# A minibinder for an OmpA domain protein

The target was the OmpA domain-containing outer membrane protein of Desulfonema magnum.

Target sequence: MRSVVIWAVPRSFSPAKSIPSEIADDKPRVGALIQFDFDSDAVRSESYPLLREFGAAFQEDLPDAVFVVEGHADSKGTDEYNMDLSRRRARAVKAFLTSVFQIEESRLNVRAYGESRPIASNDTEHGRALNRRVEFVREK

Starting binder: EELEEEAEEMRRLRDKIREIIKEIKESKNSEERRKLYRKLMVEFIKMTQILMASGGSSEAMEILREIIKDLKELLKQ

Predicted structure:
Amino acid sequence: MRSVVIWAVPRSFSPAKSIPSEIADDKPRVGALIQFDFDSDAVRSESYPLLREFGAAFQEDLPDAVFVVEGHADSKGTDEYNMDLSRRRARAVKAFLTSVFQIEESRLNVRAYGESRPIASNDTEHGRALNRRVEFVREK
Amino acid sequence: EELEEEAEEMRRLRDKIREIIKEIKESKNSEERRKLYRKLMVEFIKMTQILMASGGSSEAMEILREIIKDLKELLKQ
Repeated sequence: MRSVVIWAVPRSFSPAKSIPSEIADDKPRVGALIQFDFDSDAVRSESYPLLREFGAAFQEDLPDAVFVVEGHADSKGTDEYNMDLSRRRARAVKAFLTSVFQIEESRLNVRAYGESRPIASNDTEHGRALNRRVEFVREK
Repeated sequence: EELEEEAEEMRRLRDKIREIIKEIKESKNSEERRKLYRKLMVEFIKMTQILMASGGSSEAMEILREIIKDLKELLKQ
């Protein structure tokens, strides 16, 4: 028999109220909304114009740069689910850029953070929408 | 009217983003830069949300390209 119990409710409470975390470092970066189908790593066509602008910039104006493509999620779902989804989505963005713009694979490294690196509160839908993002972080 | 309201918000976001980029370039403190990159990310995501909801009017796409040009300069560091 299948169970729908996904995870136990955490019993611990933070001694301080929930706050968004700071970004981990000061490396140059940009974060963007990339739309995917529900529960999917298929990039929606609404995001193609934006990805084309980034691809052109990375190919033409930043030809020596190496970026990390970071996947991020909001706090809905389990940690494991969000980690896997954010990883697959970051890979899909990398695949779009390398295939459409012939950007060398070694110039785009994938990392995923699931829900662990919020930039806004997960307590509101507005904040969760900001957390569901892809970042391009200059590594070199 | 809807297109003008969209364009006005896009121009407001462009101006705000440009000011944040200037502050990043002038910053001498790593902690300040981290906070500024967070602010930049929030405003740029708002811009991309408007573009995707509106279908990307000609003016909105032109503003996006202006900001991407400024972002490229920031990313060249």

All structures and binding changes described here were computed, not measured.

## Target residues Asp26, Glu53 and Pro28

The first variant was Arg33→His/Gln77→Tyr. In the binder's second helix, Arg33 formed a salt bridge with the target's Asp26, while terminal Gln77 only grazed the target's Pro28 and Arg138. Taken together, the replacements appeared to disfavor predicted binding strongly. No reliable pose emerged. Histidine is shorter than arginine and mostly uncharged, so a lost bridge was a possible cause.

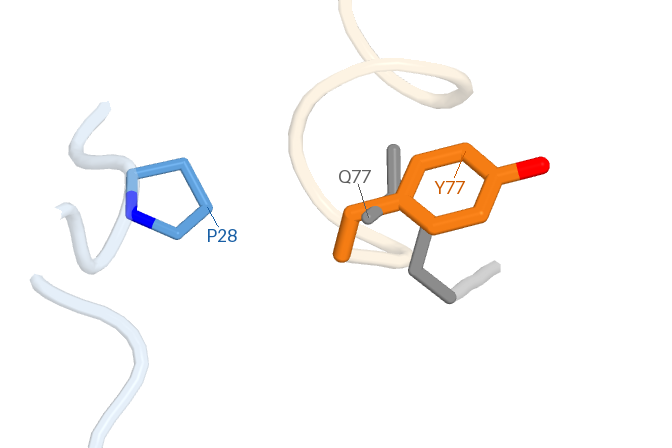
Gln77→Tyr beside target Pro28, with the old side chain gray, the new one orange and the target blue. Throughout, dashed lines are the polar contacts of just the one model drawn; the description keeps to bonds found in a majority of the models.

Arg65→Lys altered a third-helix salt bridge to the target's Glu53. Given this replacement, the variant was expected to roughly equal the working design, still the starting sequence, and was not kept. Lysine touched Glu53 without bridging to it, suggesting that the bridge contributed little.

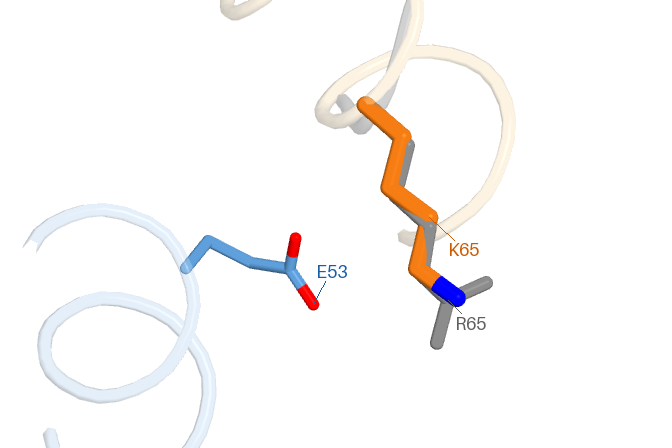
Arg65→Lys beside target Glu53.

In Met52→Ile/Leu75→Phe, the second helix's Met52 had touched target Leu33, Gln35 and Ser47. The third helix's Leu75 had rested on target Pro28, Arg29, Leu62 and Phe67, its backbone hydrogen-bonded to Arg138. The predicted binding verdict was favorable, and this became the working design. Ile52 exchanged target Ser47 for Glu46, while Phe75 kept leucine's contacts and added packing on Val30 and Arg138. The ring may have filled this largely hydrophobic site better, though neither replacement was tested alone.

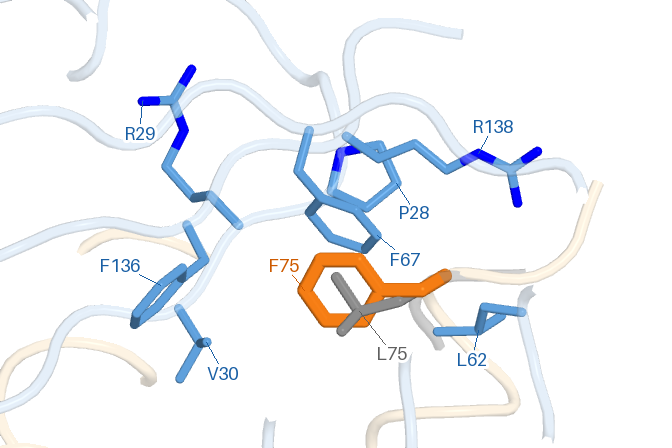
Leu75→Phe among target Pro28, Arg29, Val30, Leu62, Phe67 and Arg138.

## The target's loops and the Gly31 strand

Next came Tyr37→Phe/Leu51→Ala/Leu74→Met/Lys76→Glu. Tyr37 lay along target residues Asp26 to Arg29, Leu51 and Leu74 brushed target Leu50 and Pro28 respectively, and Lys76 touched target Leu62. Once these changes were made, the binder was predicted to grip far more loosely than the working design. Phe37 and Glu76 kept the old contacts, Met74 remained peripheral and Ala51 lost touch. A little packing disappeared elsewhere, but the contacts did not explain so large a drop.

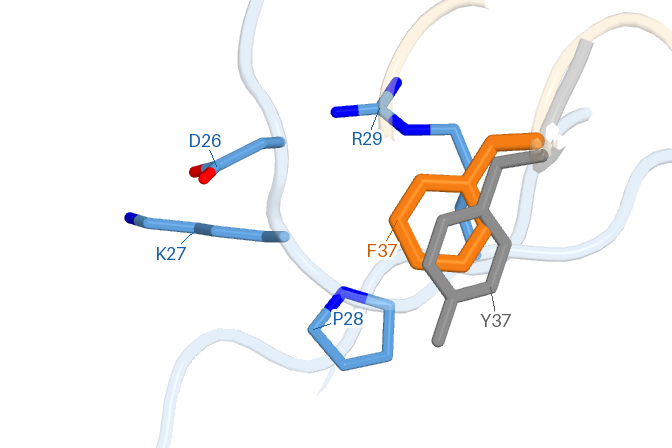
Tyr37→Phe against target Asp26, Lys27, Pro28 and Arg29.

Arg33→Met/Arg38→Val/Met61→Gln/Leu74→Glu involved both contacting helices. Arg33 bridged to target Asp26, and Arg38 touched target Pro20, Ile23 and Ile119, hydrogen-bonding to the latter's backbone. Met61 lay on target Pro49 and Glu53, and Leu74 skimmed Pro28. Put simply, the modelled binder stuck much less tightly. Its placement was too uncertain to read contacts from. Methionine could not preserve the Asp26 bridge, one of several possible causes.

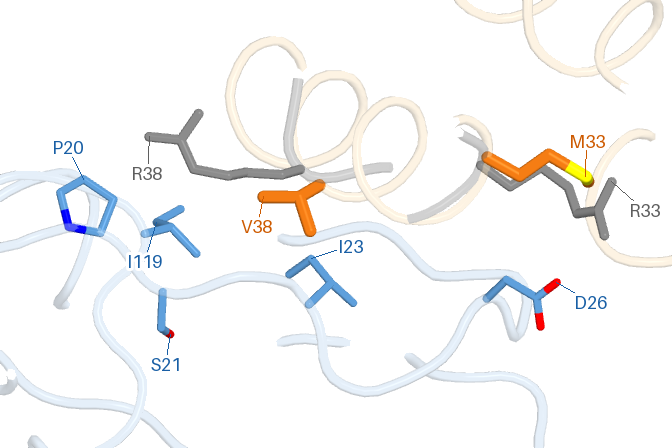
Arg38→Val/Arg33→Met laid onto the earlier pose, near target Pro20, Ile23, Asp26 and Ile119.

In Arg34→Glu/Tyr37→Trp/Ile45→Thr/Lys76→Glu, Arg34 and Tyr37 had lined the target loop spanning Ile23 to Pro28, and Lys76 had touched target Leu62. Ile45 had sat against target Gly31, Ala32, Leu130 and Arg133. These changes decreased predicted affinity. Each new residue made a hydrogen bond involving backbone atoms, but Thr45 packed only against Leu130. The new bonds apparently did not make up for lost packing.

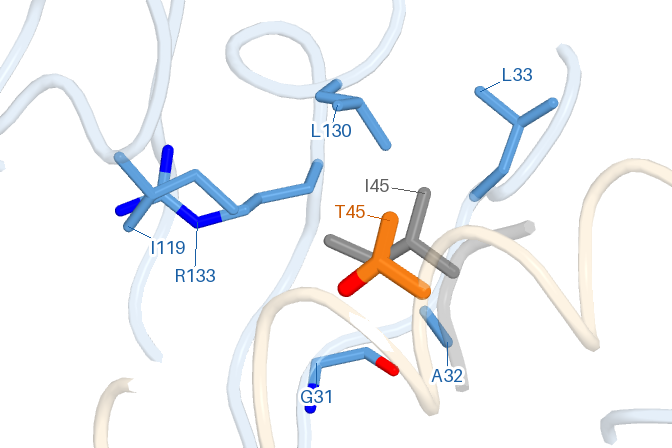
Ile45→Thr near target Gly31, Ala32, Leu130 and Arg133.

Arg33→Tyr/Ile52→Lys replaced the partner of target Asp26 and the residue touching target Leu33, Gln35 and Glu46. The pair appeared to disfavor modelled binding strongly. Tyr33 bonded to Asp26's backbone instead of forming a salt bridge, Lys52 lost Glu46, and the binder's Arg34 and Tyr37 also lost contact with Asp26. Arg33 may have anchored this loop, although it was never replaced alone.

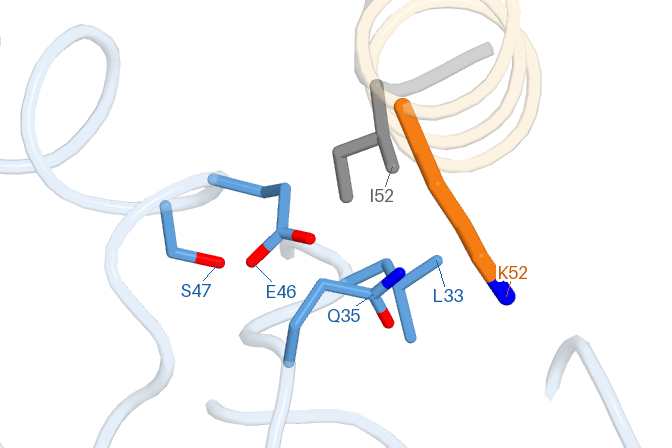
Ile52→Lys near target Leu33, Gln35, Glu46 and Ser47.

Ile45→Asn changed only the residue between target Gly31, Ala32, Leu130 and Arg133. This variant was expected to fall short of the working design in binding. Asparagine hydrogen-bonded to Leu130's backbone but gave up packing on the other residues. As with threonine, a polar group seemed a poor substitute for hydrocarbon surface here.

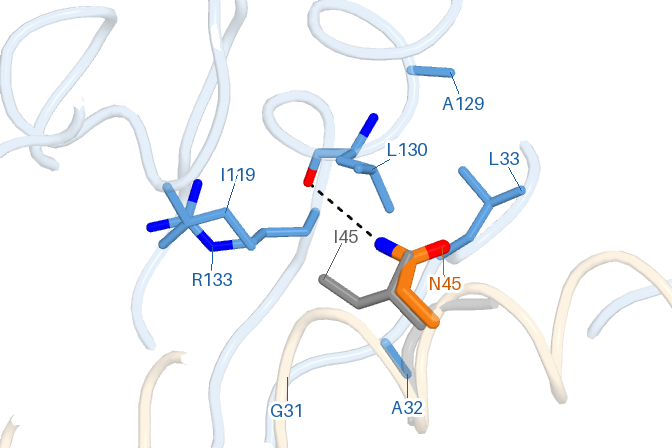
Ile45→Asn near target Gly31, Ala32, Leu130 and Arg133.

Arg34→Gln removed a charge that lay against target Ile23, Asp25 and Asp26 and hydrogen-bonded to Ile23's backbone. The predicted binding verdict was neutral, and the working design stood. Glutamine retained only the aspartate contacts, so neither the charge nor the bond seemed essential.

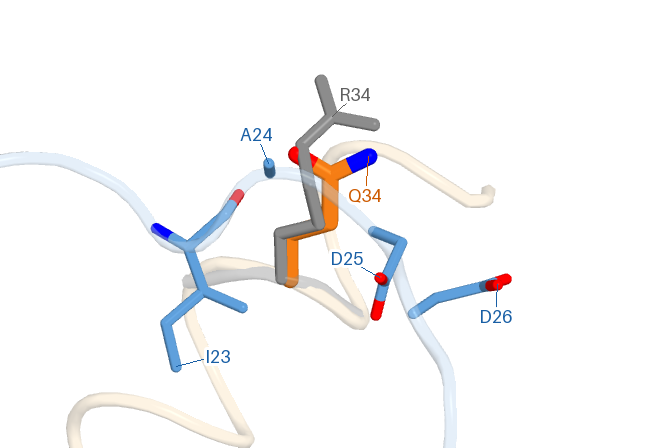
Arg34→Gln beside target Ile23, Asp25 and Asp26.

Ile45→Val shortened the side chain facing target Gly31, Ala32, Leu130 and Arg133. With this change, the binder was predicted to grip about as tightly as the working design, which kept isoleucine. Valine preserved all those contacts. Set beside asparagine, it suggested that a branched, nonpolar side chain mattered more than exact size.

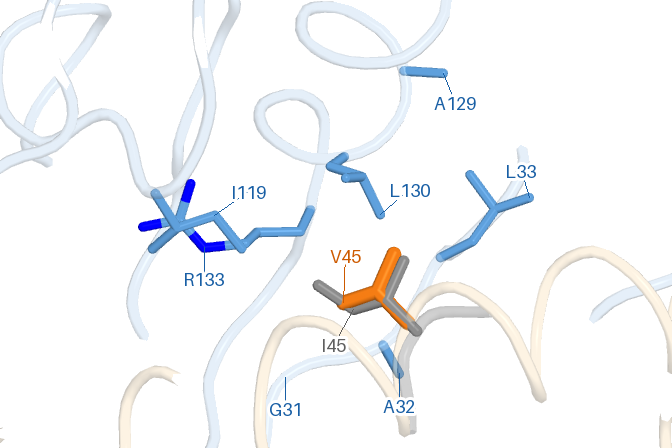
Ile45→Val among target Gly31, Ala32, Leu130 and Arg133.

Arg38→Leu replaced the residue that touched target Pro20, Ile23 and Ile119 and bonded to Ile119's backbone. Put simply, the modelled binder stuck much as before, and the change was not adopted. Leucine lost the bond and Pro20 but still met both isoleucines, so arginine's hydrocarbon stem may have been its useful part.

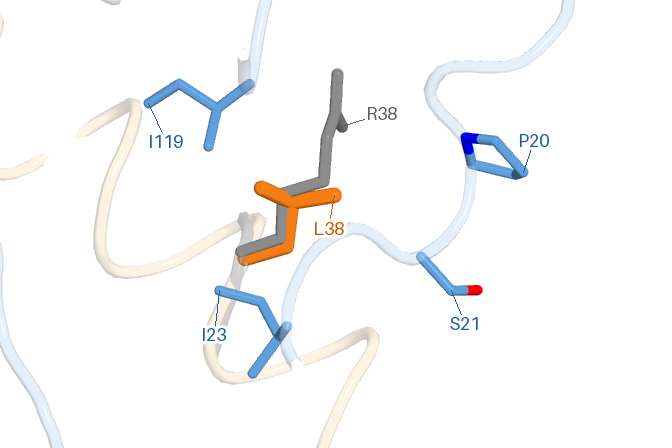
Arg38→Leu near target Pro20, Ile23 and Ile119.

## The target's Leu50–Phe54 helix and the Arg138 edge

In Phe44→Leu/Arg65→Asp, Phe44 had rested on target Val30 and Phe54, and Arg65 had paired with target Glu53. The changes sharply decreased predicted affinity, leaving no dependable pose. Leucine may have underfilled the hydrophobic site, or aspartate may have repelled Glu53; this variant could not separate the two.

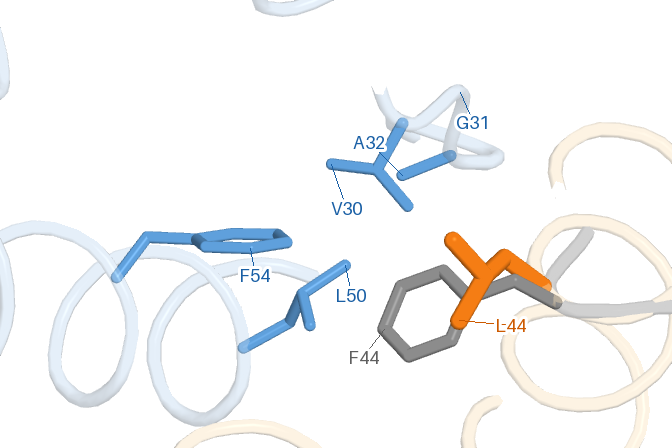
Phe44→Leu laid onto the earlier pose, near target Val30, Ala32, Leu50 and Phe54.

Phe75→Glu/Lys76→Val altered the ring lodged among target Pro28, Arg29, Val30, Leu62, Phe67 and Arg138, and the lysine touching Leu62. Together they appeared to disfavor computed binding heavily. Glu75 merely brushed Pro28, Val76 met target Pro28, Arg138 and Glu139, and the binder's Lys72 lost its salt bridge to target Asp61. A carboxylate was probably ill suited to the nonpolar site that had held leucine and phenylalanine.

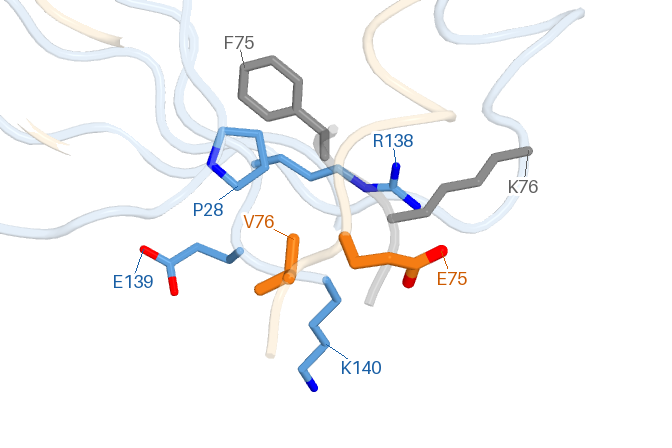
Phe75→Glu/Lys76→Val near target Pro28, Arg138 and Glu139, with the old binder laid onto the new pose.

Ser30→His/Lys35→Gly/Leu64→Tyr/Arg65→His followed. Ser30 hydrogen-bonded to target Asp26, Lys35 had no steady contact, Leu64 touched target Leu50 and Glu53, and Arg65 bridged to Glu53. The variant was expected to bind far less well than the working design. His30 and His65 hydrogen-bonded to the same acids, and Tyr64 added a bond to Leu50's backbone, so the contacts offered little explanation. Glycine might have destabilized the second helix, or tyrosine crowded the interface.

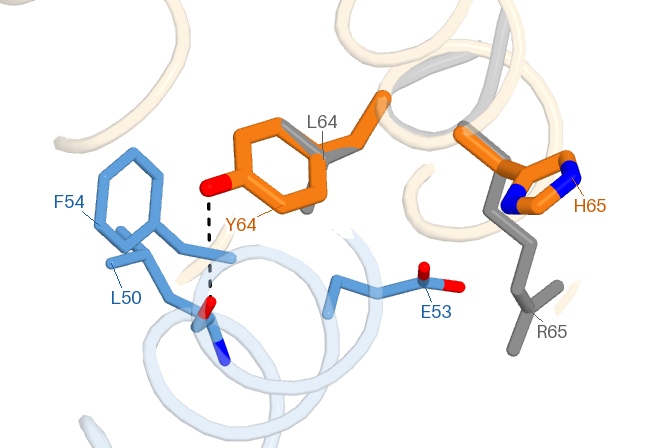
Leu64→Tyr/Arg65→His against target Leu50, Glu53 and Phe54.

Arg65→Tyr put an uncharged ring in place of the bridge to target Glu53. The predicted binding verdict was neutral, and arginine stayed. Tyrosine hardly reached Glu53, further evidence that this bridge was dispensable.

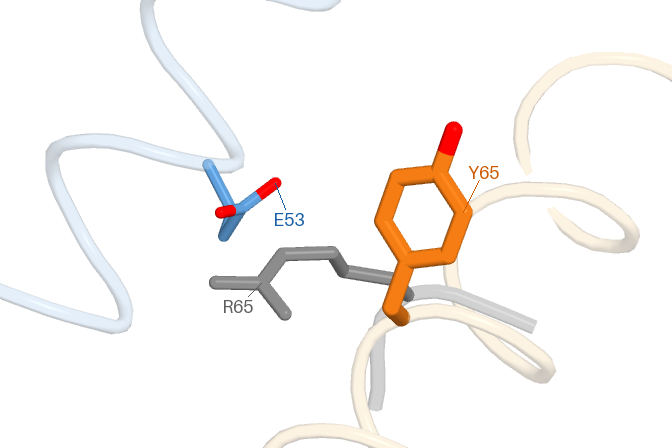
Arg65→Tyr beside target Glu53.

Tyr37→Glu/Arg38→Phe/Ile45→His/Thr48→Phe ran along the second helix. Tyr37 had covered target Asp26 to Arg29, Arg38 had reached Pro20, Ile23 and Ile119, and Ile45 had filled the site by Gly31 and Leu130. Thr48 had touched target Ala32 and Leu50 and bonded to Leu33's backbone. Once altered, the binder was predicted to grip far more loosely, with no trustworthy pose. Rings at 45 and 48 may have been too bulky, and Glu37 may have repelled Asp26.

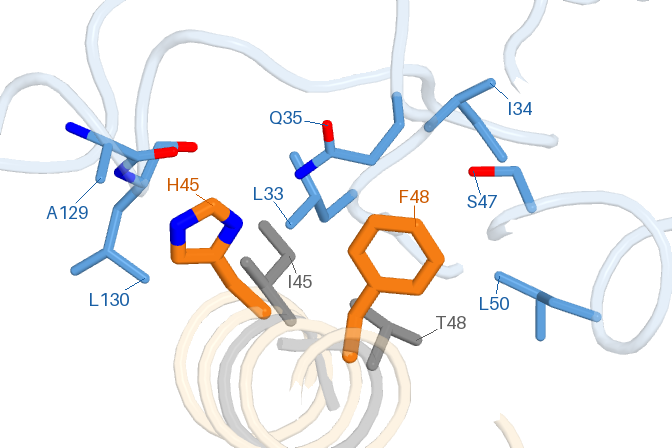
Ile45→His/Thr48→Phe laid onto the earlier pose, near target Leu33, Gln35, Leu50 and Leu130.

Ile68→Met changed a third-helix residue that touched only target Glu53. Put simply, it made the modelled binder stick more tightly, and it entered the working design. Methionine also reached target Phe54, while the binder's Phe44 gained Ala32 and Leu50 and its Leu71 gained Val30. The longer, flexible chain probably helped complete a hydrophobic cluster.

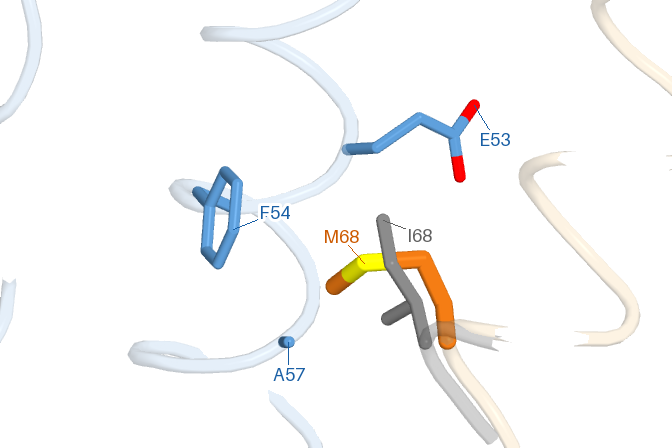
Ile68→Met against target Glu53, Phe54 and Ala57.

## The central strand and Glu53

In Arg34→Gln/Met41→Ser/Met47→Phe/Thr48→Val, Arg34 had touched target Ile23, Asp25 and Asp26, and Met41 had spanned target Arg29, Gly31, Ile119 and Glu135. Met47 had no steady partner, and Thr48 had met target Ala32, Leu50 and Leu33's backbone. The changes increased predicted affinity, and all were carried forward.

Ser41 traded broad packing for a hydrogen bond to Gly31's backbone, Val48 packed on Leu33 and Leu50, and the binder's Leu40 reached target Val30. Gln34 scarcely touched the target, and Phe47 made no lasting contact. A smaller residue at 41 may have let the helix settle against the strand, but only Arg34→Gln had been tested alone, with neutral predicted effect.

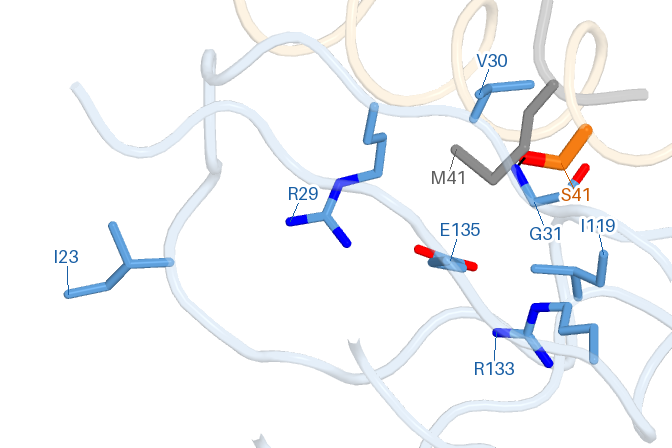
Met41→Ser near target Arg29, Val30, Gly31, Ile119 and Glu135.

Glu2→Asp/Arg65→Val changed a first-helix residue with no steady target contact and the partner of target Glu53. The pair appeared neutral for predicted binding and was not kept. Asp2 stayed clear and Val65 only grazed Glu53, consistent with lysine and tyrosine at 65.

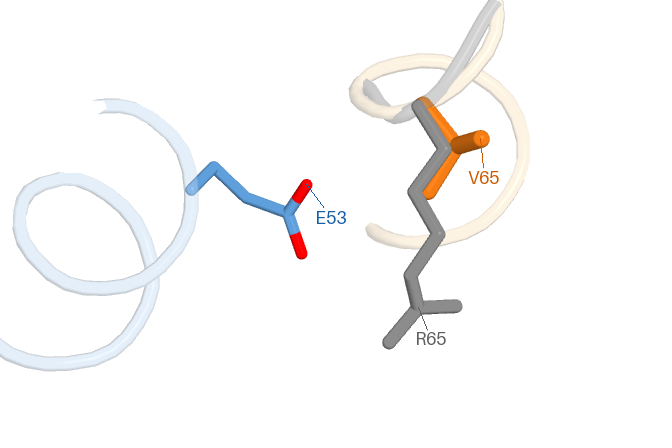
Arg65→Val beside target Glu53.

## The whole interface

The best design combined Arg34→Gln/Met41→Ser/Met47→Phe/Thr48→Val/Met52→Ile/Ile68→Met/Leu75→Phe. It was predicted to bind far better than the starting binder, with a confidently modelled interface.

Final binder: EELEEEAEEMRRLRDKIREIIKEIKESKNSEERQKLYRKLSVEFIKFVQILIASGGSSEAMEILREIMKDLKELFKQ

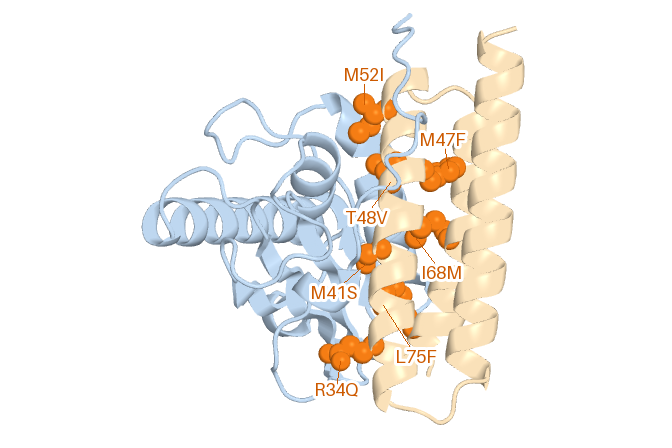
The final complex, with the target pale blue, the binder pale orange and side chains differing from the start as orange spheres.

The predictions favored nonpolar packing from the binder's second and third helices: Phe44 and Met68 against target Phe54, isoleucine or valine at 45 between target Gly31 and Leu130, and Phe75 by target Val30, Leu62 and Phe67. Ser41, Val48 and Ile52 suited the target's Gly31 to Gln35 stretch, though each was introduced alongside other changes.

At the edges, the predictions favored keeping the binder's Arg33 opposite target Asp26, along with Tyr37 and Lys76, again on evidence from combined replacements. Binder positions 34, 38 and 65 tolerated substitutes, so not every polar contact needed preserving. The clearest thing to avoid was a polar residue at 45. Acids at 65 or 75, a ring at 48 and glycine at 35 occurred only in variants with much weaker predicted binding, making them suspect rather than proven causes.